# Mutating a minibinder against a CopG domain protein

The target was a bacterial ribbon-helix-helix protein, a CopG domain-containing protein.

Target sequence: MSEIVSLELPGESLRSAQEVASRTHRRVEDVLVEWIDKAAAEVPVESLSDESILSLCDMQMTDADQETLSRLLSRNRENRLSELERRQLGDLMTVYRRGLVRKAQAWKEAVARGLKASLS

Starting binder: MKEEDEIIANLKIAAKFLREIFAEIAKEILKKKGKPDDYDKYLKKFKKALDIFLEKLKKKSKNKTPNEKFDELLEFVKEHLKELKKKLK

Here is the predicted structure of the unmutated complex.
């Protein structure tokens, strides 16, 4: 479940995010969310709360991202990617890899904690 | 393609974590049934079956979404645990 949070950023952090957003043709907000998700992914899954573990178990790539990834992979097989599309493919591969491994780690941890009794 | 190989490599990494689910639950099942010495045998059989499953999934990778691939891995673990319980009843 997503929630809205208001933040005041140090100027250096905001400028860095704005530069990345401009270079990658994204909204600043999207860059910031990505950075926060990456930082959160550095926290070992084993140290997360039960609620966070269960949330990660249910996490999935959005339908829109899956459709875009599938389309870009198909175009890549045909050697028809533009430079922008190649960059977009790389970004989506990172989202996929991060999400997939994190979810698997969360399922393993949830079972270890007894949160997924239906498997047994 | 390089990207397709990366997708399969990441699935194999995820599968290693999901394999530990089988390992942990199978160990408890065998302990409760008085057959803890059979653990290594069943774990070895599962690892071989998982390798075969991943090769089949690799061949069908482009026909499945990322979410479907994870769901199939998880279902594979669930089915093998169910079969183990059935054999040991």
């Amino acid at each position: 479940m997503s929630e809205i949070v208001s933040l005041e950023l140090p100027g250096e952090s905001l400028r860095s995010a704005q530069e990345v957003a401009s270079r990658t043709h994204r909204r600043v907000e999207d860059v910031l969310v990505e950075w926060i998700d990456k930082a959160a992914a550095e926290v070992p899954v084993e140290s997360l709360s039960d609620e966070s573990i269960l949330s990660l178990c249910d996490m999935q790539m959005t339908d829109a991202d899956q459709e875009t990834l599938s389309r870009l992979l198909s175009r890549n097989r045909e050697n028809r990617l533009s430079e922008l599309e190649r960059r977009q493919l790389g970004d989506l591969m990172t989202v996929y890899r991060r999400g997939l491994v994190r979810k698997a780690q969360a399922w393993k941890e949830a079972v270890a904690r007894g949160l997924k009794a239906s498997l047994s | 393609m390089k990207e397709e190989d990366e997708i399969i490599a990441n699935l194999k990494i995820a599968a290693k974590f999901l394999r530990e689910i089988f390992a942990e639950i199978a160990k408890e099942i065998l302990k409760k049934k008085g057959k803890p010495d059979d653990y290594d045998k069943y774990l070895k059989k599962f690892k071989k079956a998982l390798d075969i499953f991943l090769e089949k999934l690799k061949k069908k990778s482009k026909n499945k979404t990322p979410n479907e691939k994870f769901d199939e891995l998880l279902e594979f673990v669930k089915e093998h645990l169910k079969e183990l319980k059935k054999k040991l009843k």

Every structure here was computed, so each effect on binding is a prediction and not a measurement.

## Glu3Phe and Glu4Asp

In the binder's first helix, Glu3 hydrogen-bonded to target Asn76 and touched Leu89, while Glu4 formed a salt bridge with target Arg77. The Glu3Phe/Glu4Asp variant was predicted to bind more avidly than the starting design and became the parent, the design carried forward.

Phe3 lay against target Leu89 and Met93, and Asp4 kept the salt bridge. A ring probably suited this nonpolar patch better than a carboxylate, although neither mutation was tried alone.

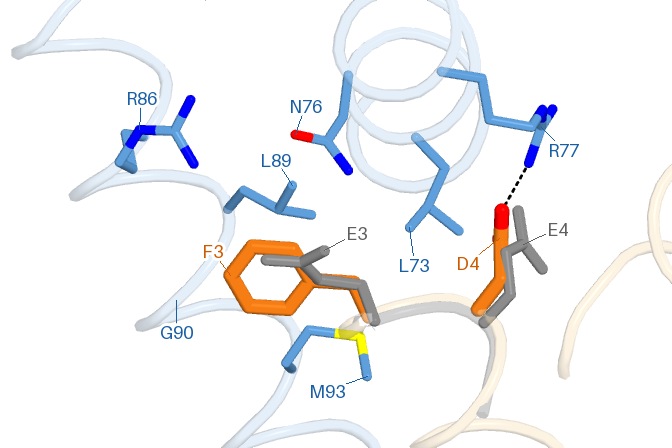
Glu3Phe and Glu4Asp near target Asn76, Arg77, Leu89 and Met93, with old side chains gray, new ones orange and target residues blue. Only one of the repeated predictions is pictured each time, with dashes for its possible hydrogen bonds; the text follows the consensus of the predictions, so the two can differ.

## Glu24Phe and Lys78Val

Binder Glu24, in helix 1, grazed target Val111 and Ala112, and Lys78, in helix 3, rested on target Leu119. Following Glu24Phe and Lys78Val, predicted affinity held at about the parent's level, so the parent stayed.

Phe24 met both neighbors more fully, and Val78 still reached Leu119. Added nonpolar contact brought no evident net gain.

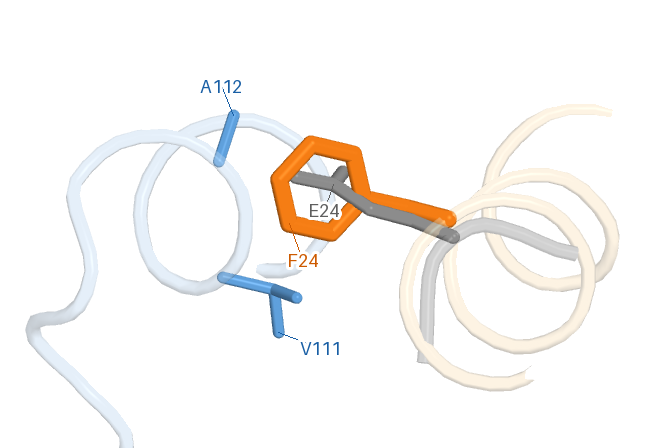
Glu24Phe beside target Val111 and Ala112.

## Phe3Val and Phe17Thr

Two rings in the binder's first helix were replaced: Phe3, on target Leu89 and Met93, and Phe17, on target Ala104 and Gln105. Computed affinity after Phe3Val and Phe17Thr turned out lower than the parent's.

Val3 kept its partners and added target Leu73, while Thr17 touched target Ala104 and Lys108. One or both of these short, branched side chains may have covered less surface than the rings had.

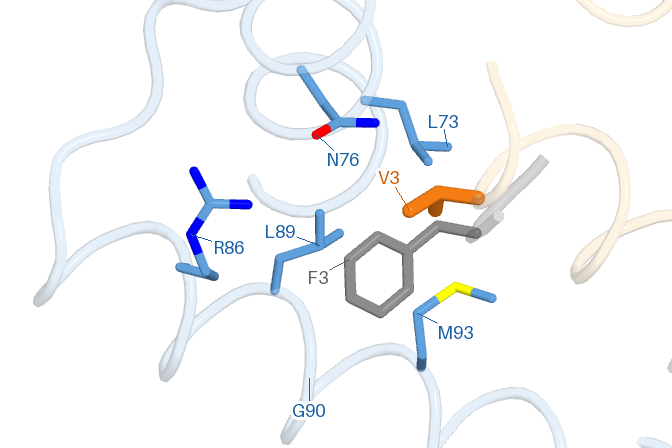
Phe3Val among target Leu73, Leu89 and Met93.

## Thr65Leu and Phe70Tyr

Thr65, in a binder loop, hydrogen-bonded to target Gln66, and Phe70, in helix 3, sat among target Leu100, Lys103, Ala104 and Trp107. The Thr65Leu/Phe70Tyr variant was expected to bind far less tightly than the parent.

It could not be placed reliably on the target, leaving its contacts unknown. Burying a tyrosine hydroxyl in a largely nonpolar site might have been costly, but the loop mutation could also have mattered.

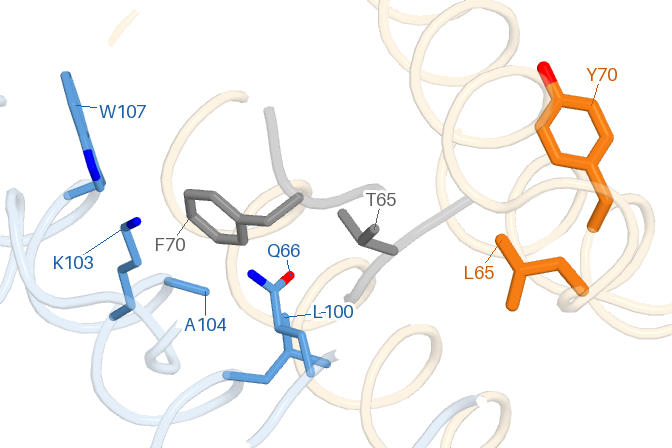
Phe70Tyr and Thr65Leu laid onto the parent's pose, near target Gln66, Leu100 and Trp107.

## Asn67Gln and Lys78Met

Early in helix 3, binder Asn67 touched target Gln60 and hydrogen-bonded to target Gln66 and the Met61 backbone. Binder Lys78 lay on target Leu119. The Asn67Gln/Lys78Met variant was modelled as a much weaker binder than the parent.

Gln67 still touched Gln60 and Gln66 but lost the hydrogen bonds, and Met78 moved to target Trp107. Glutamine's extra methylene plausibly put the amide out of register, though the methionine's share was unresolved.

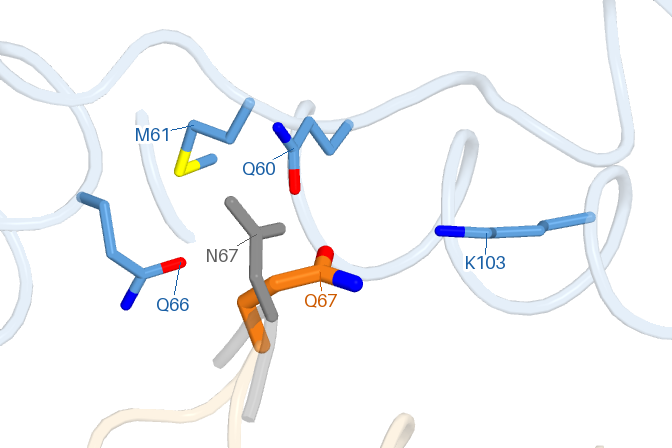
Asn67Gln with target Gln60, Met61 and Gln66.

## Glu6Tyr and Pro66Leu

Binder Glu6, in helix 1, contacted target Met93, while Pro66 began helix 3 against target Met61, Gln66 and Tyr96. Carrying Glu6Tyr and Pro66Leu, the binder underperformed the parent in predicted binding.

Tyr6 gained a hydrogen bond to target Arg97 and Leu66 reached target Leu69, but binder Thr65 and Asn67 lost side-chain hydrogen bonds to target Gln66. Proline's rigid ring may have helped position its neighbors.

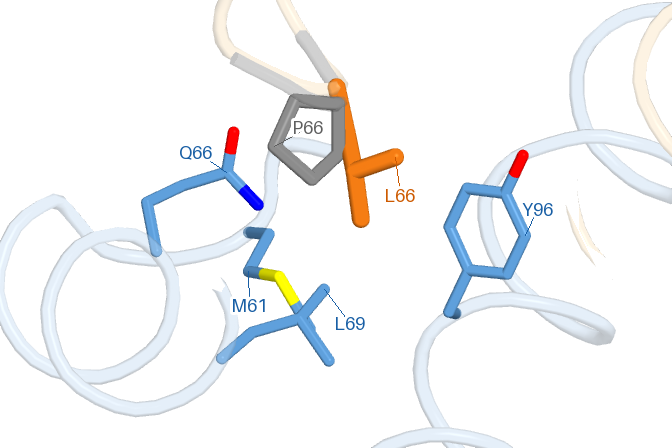
Pro66Leu among target Met61, Gln66, Leu69 and Tyr96.

## Phe3Asp and Pro66Ser

Polar residues replaced binder Phe3, which covered target Leu89 and Met93, and binder Pro66, which met target Met61, Gln66 and Tyr96. The Phe3Asp/Pro66Ser variant was predicted to bind far less avidly than the parent.

Asp3 formed a salt bridge with target Arg77 but left Leu89 and Met93. Ser66 kept Tyr96, while binder Asn67 lost part of its hold on target Gln66. The new charge pair apparently could not repay these losses.

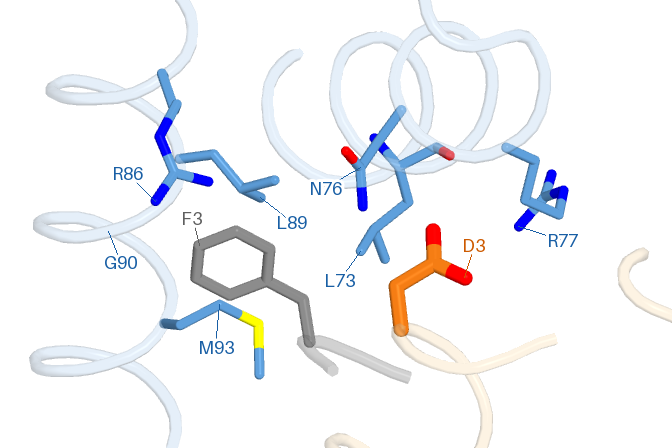
Phe3Asp near target Leu73, Arg77, Leu89 and Met93.

## Lys2Glu and Leu81Ile

Binder Lys2, in helix 1, had no lasting contact with the target, and Leu81, in helix 3, only brushed target Leu119. Following Lys2Glu and Leu81Ile, computed affinity increased over the parent's, and both mutations were carried forward.

Glu2 likewise found no steady partner, and Ile81 remained marginal, so the contacts did not explain the gain. One possibility was helix stability, since glutamate generally suits a helix's amino end.

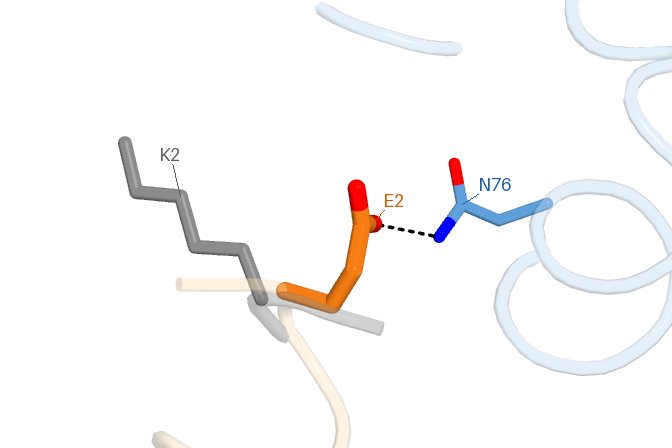
Lys2Glu with target Asn76.

## Phe3Tyr and Phe17Tyr

Binder Phe3, on target Leu89 and Met93, and Phe17, on target Ala104 and Gln105, each received a hydroxyl. Predicted affinity after Phe3Tyr and Phe17Tyr turned out essentially unchanged, and the parent was retained.

Both rings kept their partners, with Tyr3 adding target Leu73 and Tyr17 hydrogen-bonding to Gln105. These sites seemed to have room for a hydroxyl without clearly rewarding it.

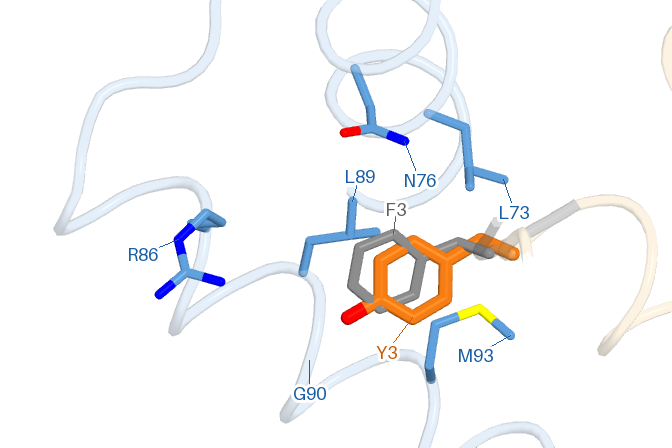
Phe3Tyr among target Leu73, Leu89 and Met93.

## Leu11Ile and Phe17Met

Midway along helix 1, binder Leu11 touched target Leu100, and Phe17 touched target Ala104 and Gln105. The Leu11Ile/Phe17Met variant was expected to bind about as tightly as the parent and was not kept.

Ile11 held Leu100, while Met17 preserved the ring's contacts and reached target Val101. This suggested that a sizable nonpolar side chain could serve at position 17 without being aromatic.

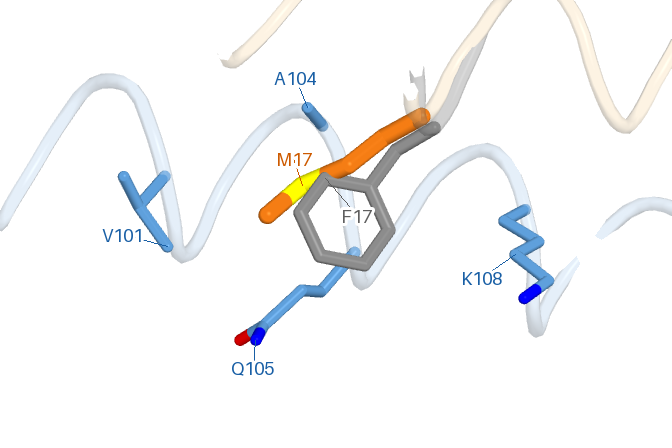
Phe17Met beside target Val101, Ala104 and Gln105.

## Thr65Asn and Lys85Arg

The binder's loop residue Thr65 hydrogen-bonded to target Gln66, and Lys85, late in helix 3, to the backbone of target Leu119 and Ser120. The Thr65Asn/Lys85Arg variant was a weaker predicted binder than the parent.

Arg85 retained the backbone bonds and leaned on Ser120, while Asn65 touched Gln66 without hydrogen bonding. A subtle change in loop shape or a poorer fit of the bulkier arginine was possible, but the contacts did not settle the cause.

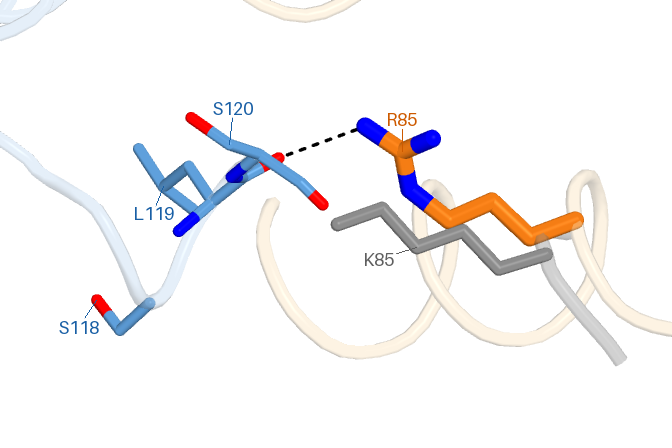
Lys85Arg near target Ser118, Leu119 and Ser120.

## Leu11Trp and Ala14Trp

Binder Leu11 and Ala14, a turn apart in helix 1, both contacted target Leu100. With Leu11Trp and Ala14Trp, the binder fell far short of the parent in computed binding.

No trustworthy arrangement of the complex emerged. Two indole rings were probably too bulky where the chains approached closely, though either alone might have done the damage.

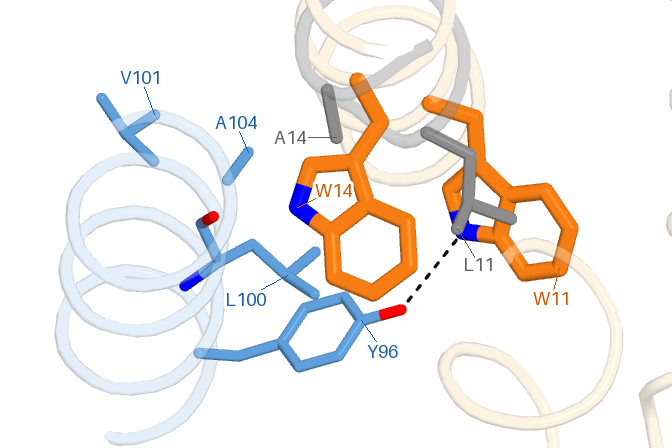
Ala14Trp and Leu11Trp with target Tyr96, Leu100, Val101 and Ala104.

## Asn67Gln and Leu74Met

In helix 3, binder Asn67 hydrogen-bonded to target Met61 and Gln66 and touched Gln60, while Leu74 rested against target Trp107. The Asn67Gln/Leu74Met variant was predicted to bind less avidly than the parent.

Met74 stayed on Trp107, but Gln67 kept only Gln60. Glutamine had now lost the hydrogen bonds in two different pairings, strengthening the inference that asparagine's length mattered.

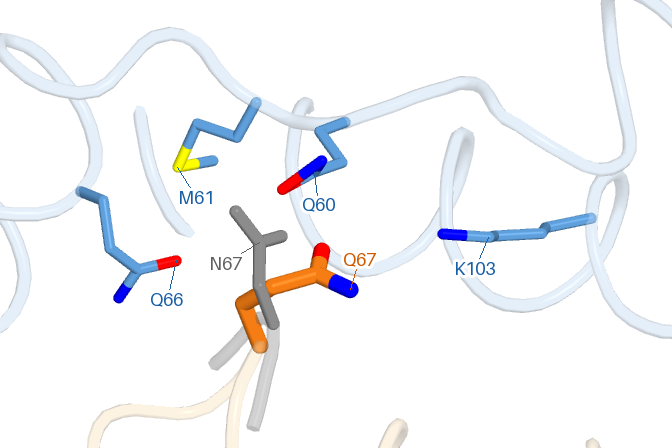
Asn67Gln near target Gln60, Met61, Gln66 and Lys103.

## Asn10Ala and Thr65Lys

Binder Asn10, in helix 1, lay against target Arg97, and the loop's Thr65 hydrogen-bonded to target Gln66. Following Asn10Ala and Thr65Lys, modelled affinity rose, and this variant became the parent.

Ala10 still touched Arg97, which now formed a salt bridge with binder Glu6, while Lys65 only skimmed Gln66. Alanine may have stabilized the helix or made room for that bridge, although its effect was not isolated. The hydrogen bond from position 65 appeared dispensable.

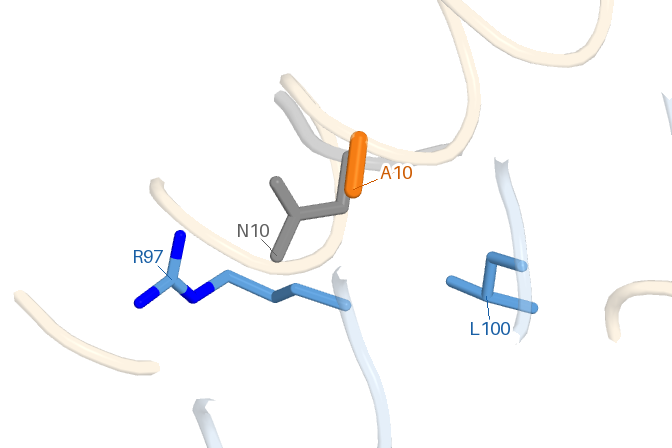
Asn10Ala beside target Arg97 and Leu100.

## Phe17Tyr and Lys65Glu

Binder Phe17 sat on target Ala104 and Gln105, and Lys65 hardly reached target Gln66. Computed affinity after Phe17Tyr and Lys65Glu came out about the same, leaving the parent in place.

Tyr17 hydrogen-bonded to Gln105, and Glu65 to Gln66. Such bonds compete with water, which may explain why they added no clear benefit.

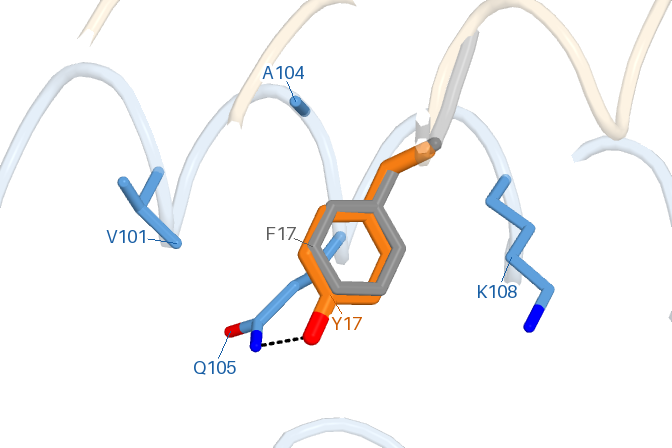
Phe17Tyr near target Ala104 and Gln105.

## Met1Ser and Glu6Met

At the binder's amino terminus, Met1 touched target Arg77, while Glu6 paired with target Arg97. The Met1Ser/Glu6Met variant was expected to bind about as tightly as the parent and was set aside.

Ser1 grazed target Asn76, and Met6 lay along target Met93 and Arg97. Nonpolar contact may have offset the lost interactions.

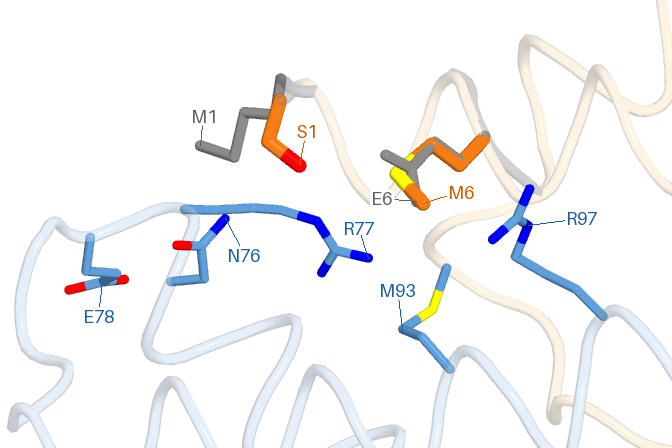
Glu6Met and Met1Ser with target Asn76, Arg77, Met93 and Arg97.

## Glu24Tyr and Pro66Leu

Binder Glu24 lightly touched target Ala112. Binder Pro66 by now nestled among target Gln66, Leu69 and Tyr96, its backbone hydrogen-bonded to Tyr96. The Glu24Tyr/Pro66Leu variant was modelled as a weaker binder than the parent.

Tyr24 met target Val111 and Leu66 kept Leu69 and Tyr96, but binder Glu6 lost its bridge to target Arg97. Every variant lacking Pro66 had fared worse, suggesting a role for its rigidity, though each carried a second mutation.

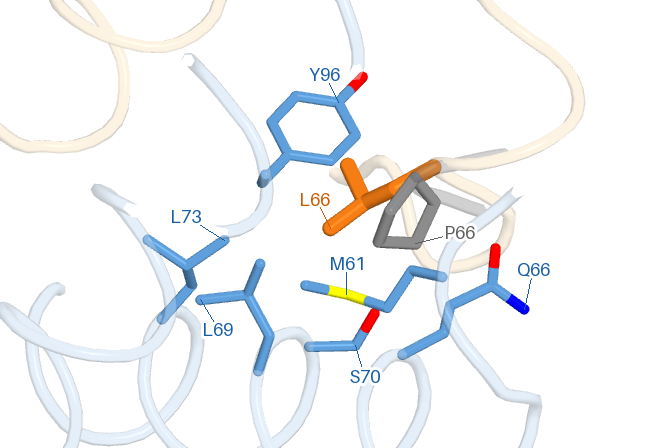
Pro66Leu beside target Gln66, Leu69 and Tyr96.

## The resulting design and the target's preferences

The best design combined Lys2Glu, Glu3Phe, Glu4Asp, Asn10Ala, Thr65Lys and Leu81Ile. It was predicted to bind far better than the starting design, with a confidently modelled interface.

Final sequence: MEFDDEIIAALKIAAKFLREIFAEIAKEILKKKGKPDDYDKYLKKFKKALDIFLEKLKKKSKNKKPNEKFDELLEFVKEHIKELKKKLK

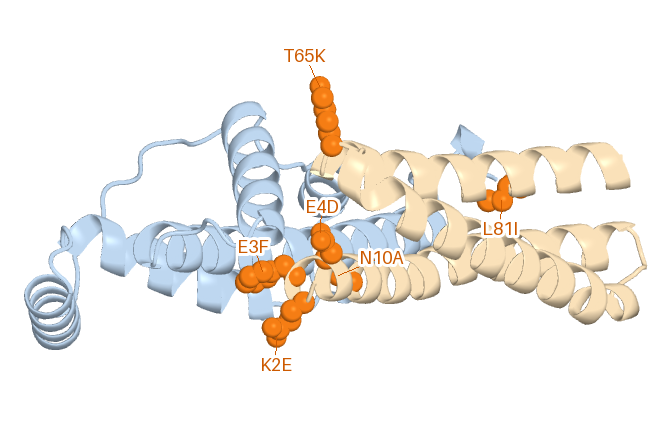
The final complex, with the target pale blue, the binder pale orange and side chains that differ from the start as orange spheres.

The predictions favored a largely nonpolar face built from binder helices 1 and 3. An aromatic ring at position 3 suited target Leu73, Leu89 and Met93, and leucine or isoleucine at 11 suited target Leu100. Phenylalanine, tyrosine or methionine served at 17, while binder Ile21, Phe70 and Leu74 gathered around target Trp107.

Around that face, the favored design paired acidic residues at 4 and 6 with target Arg77 and Arg97, although methionine appeared acceptable at 6. It had small alanines at 10 and 14, and began helix 3 with rigid Pro66 and hydrogen-bonding Asn67. Extra bulk at 24 and extra hydrogen bonds at 17 and 65 offered no clear advantage.

Because mutations came in pairs, individual effects remained inferences. Within that limit, the predictions argued against short side chains at 3 and 17, tryptophans at 11 and 14, tyrosine at 70 with leucine at 65, asparagine at 65 with arginine at 85, replacing Pro66, and lengthening Asn67.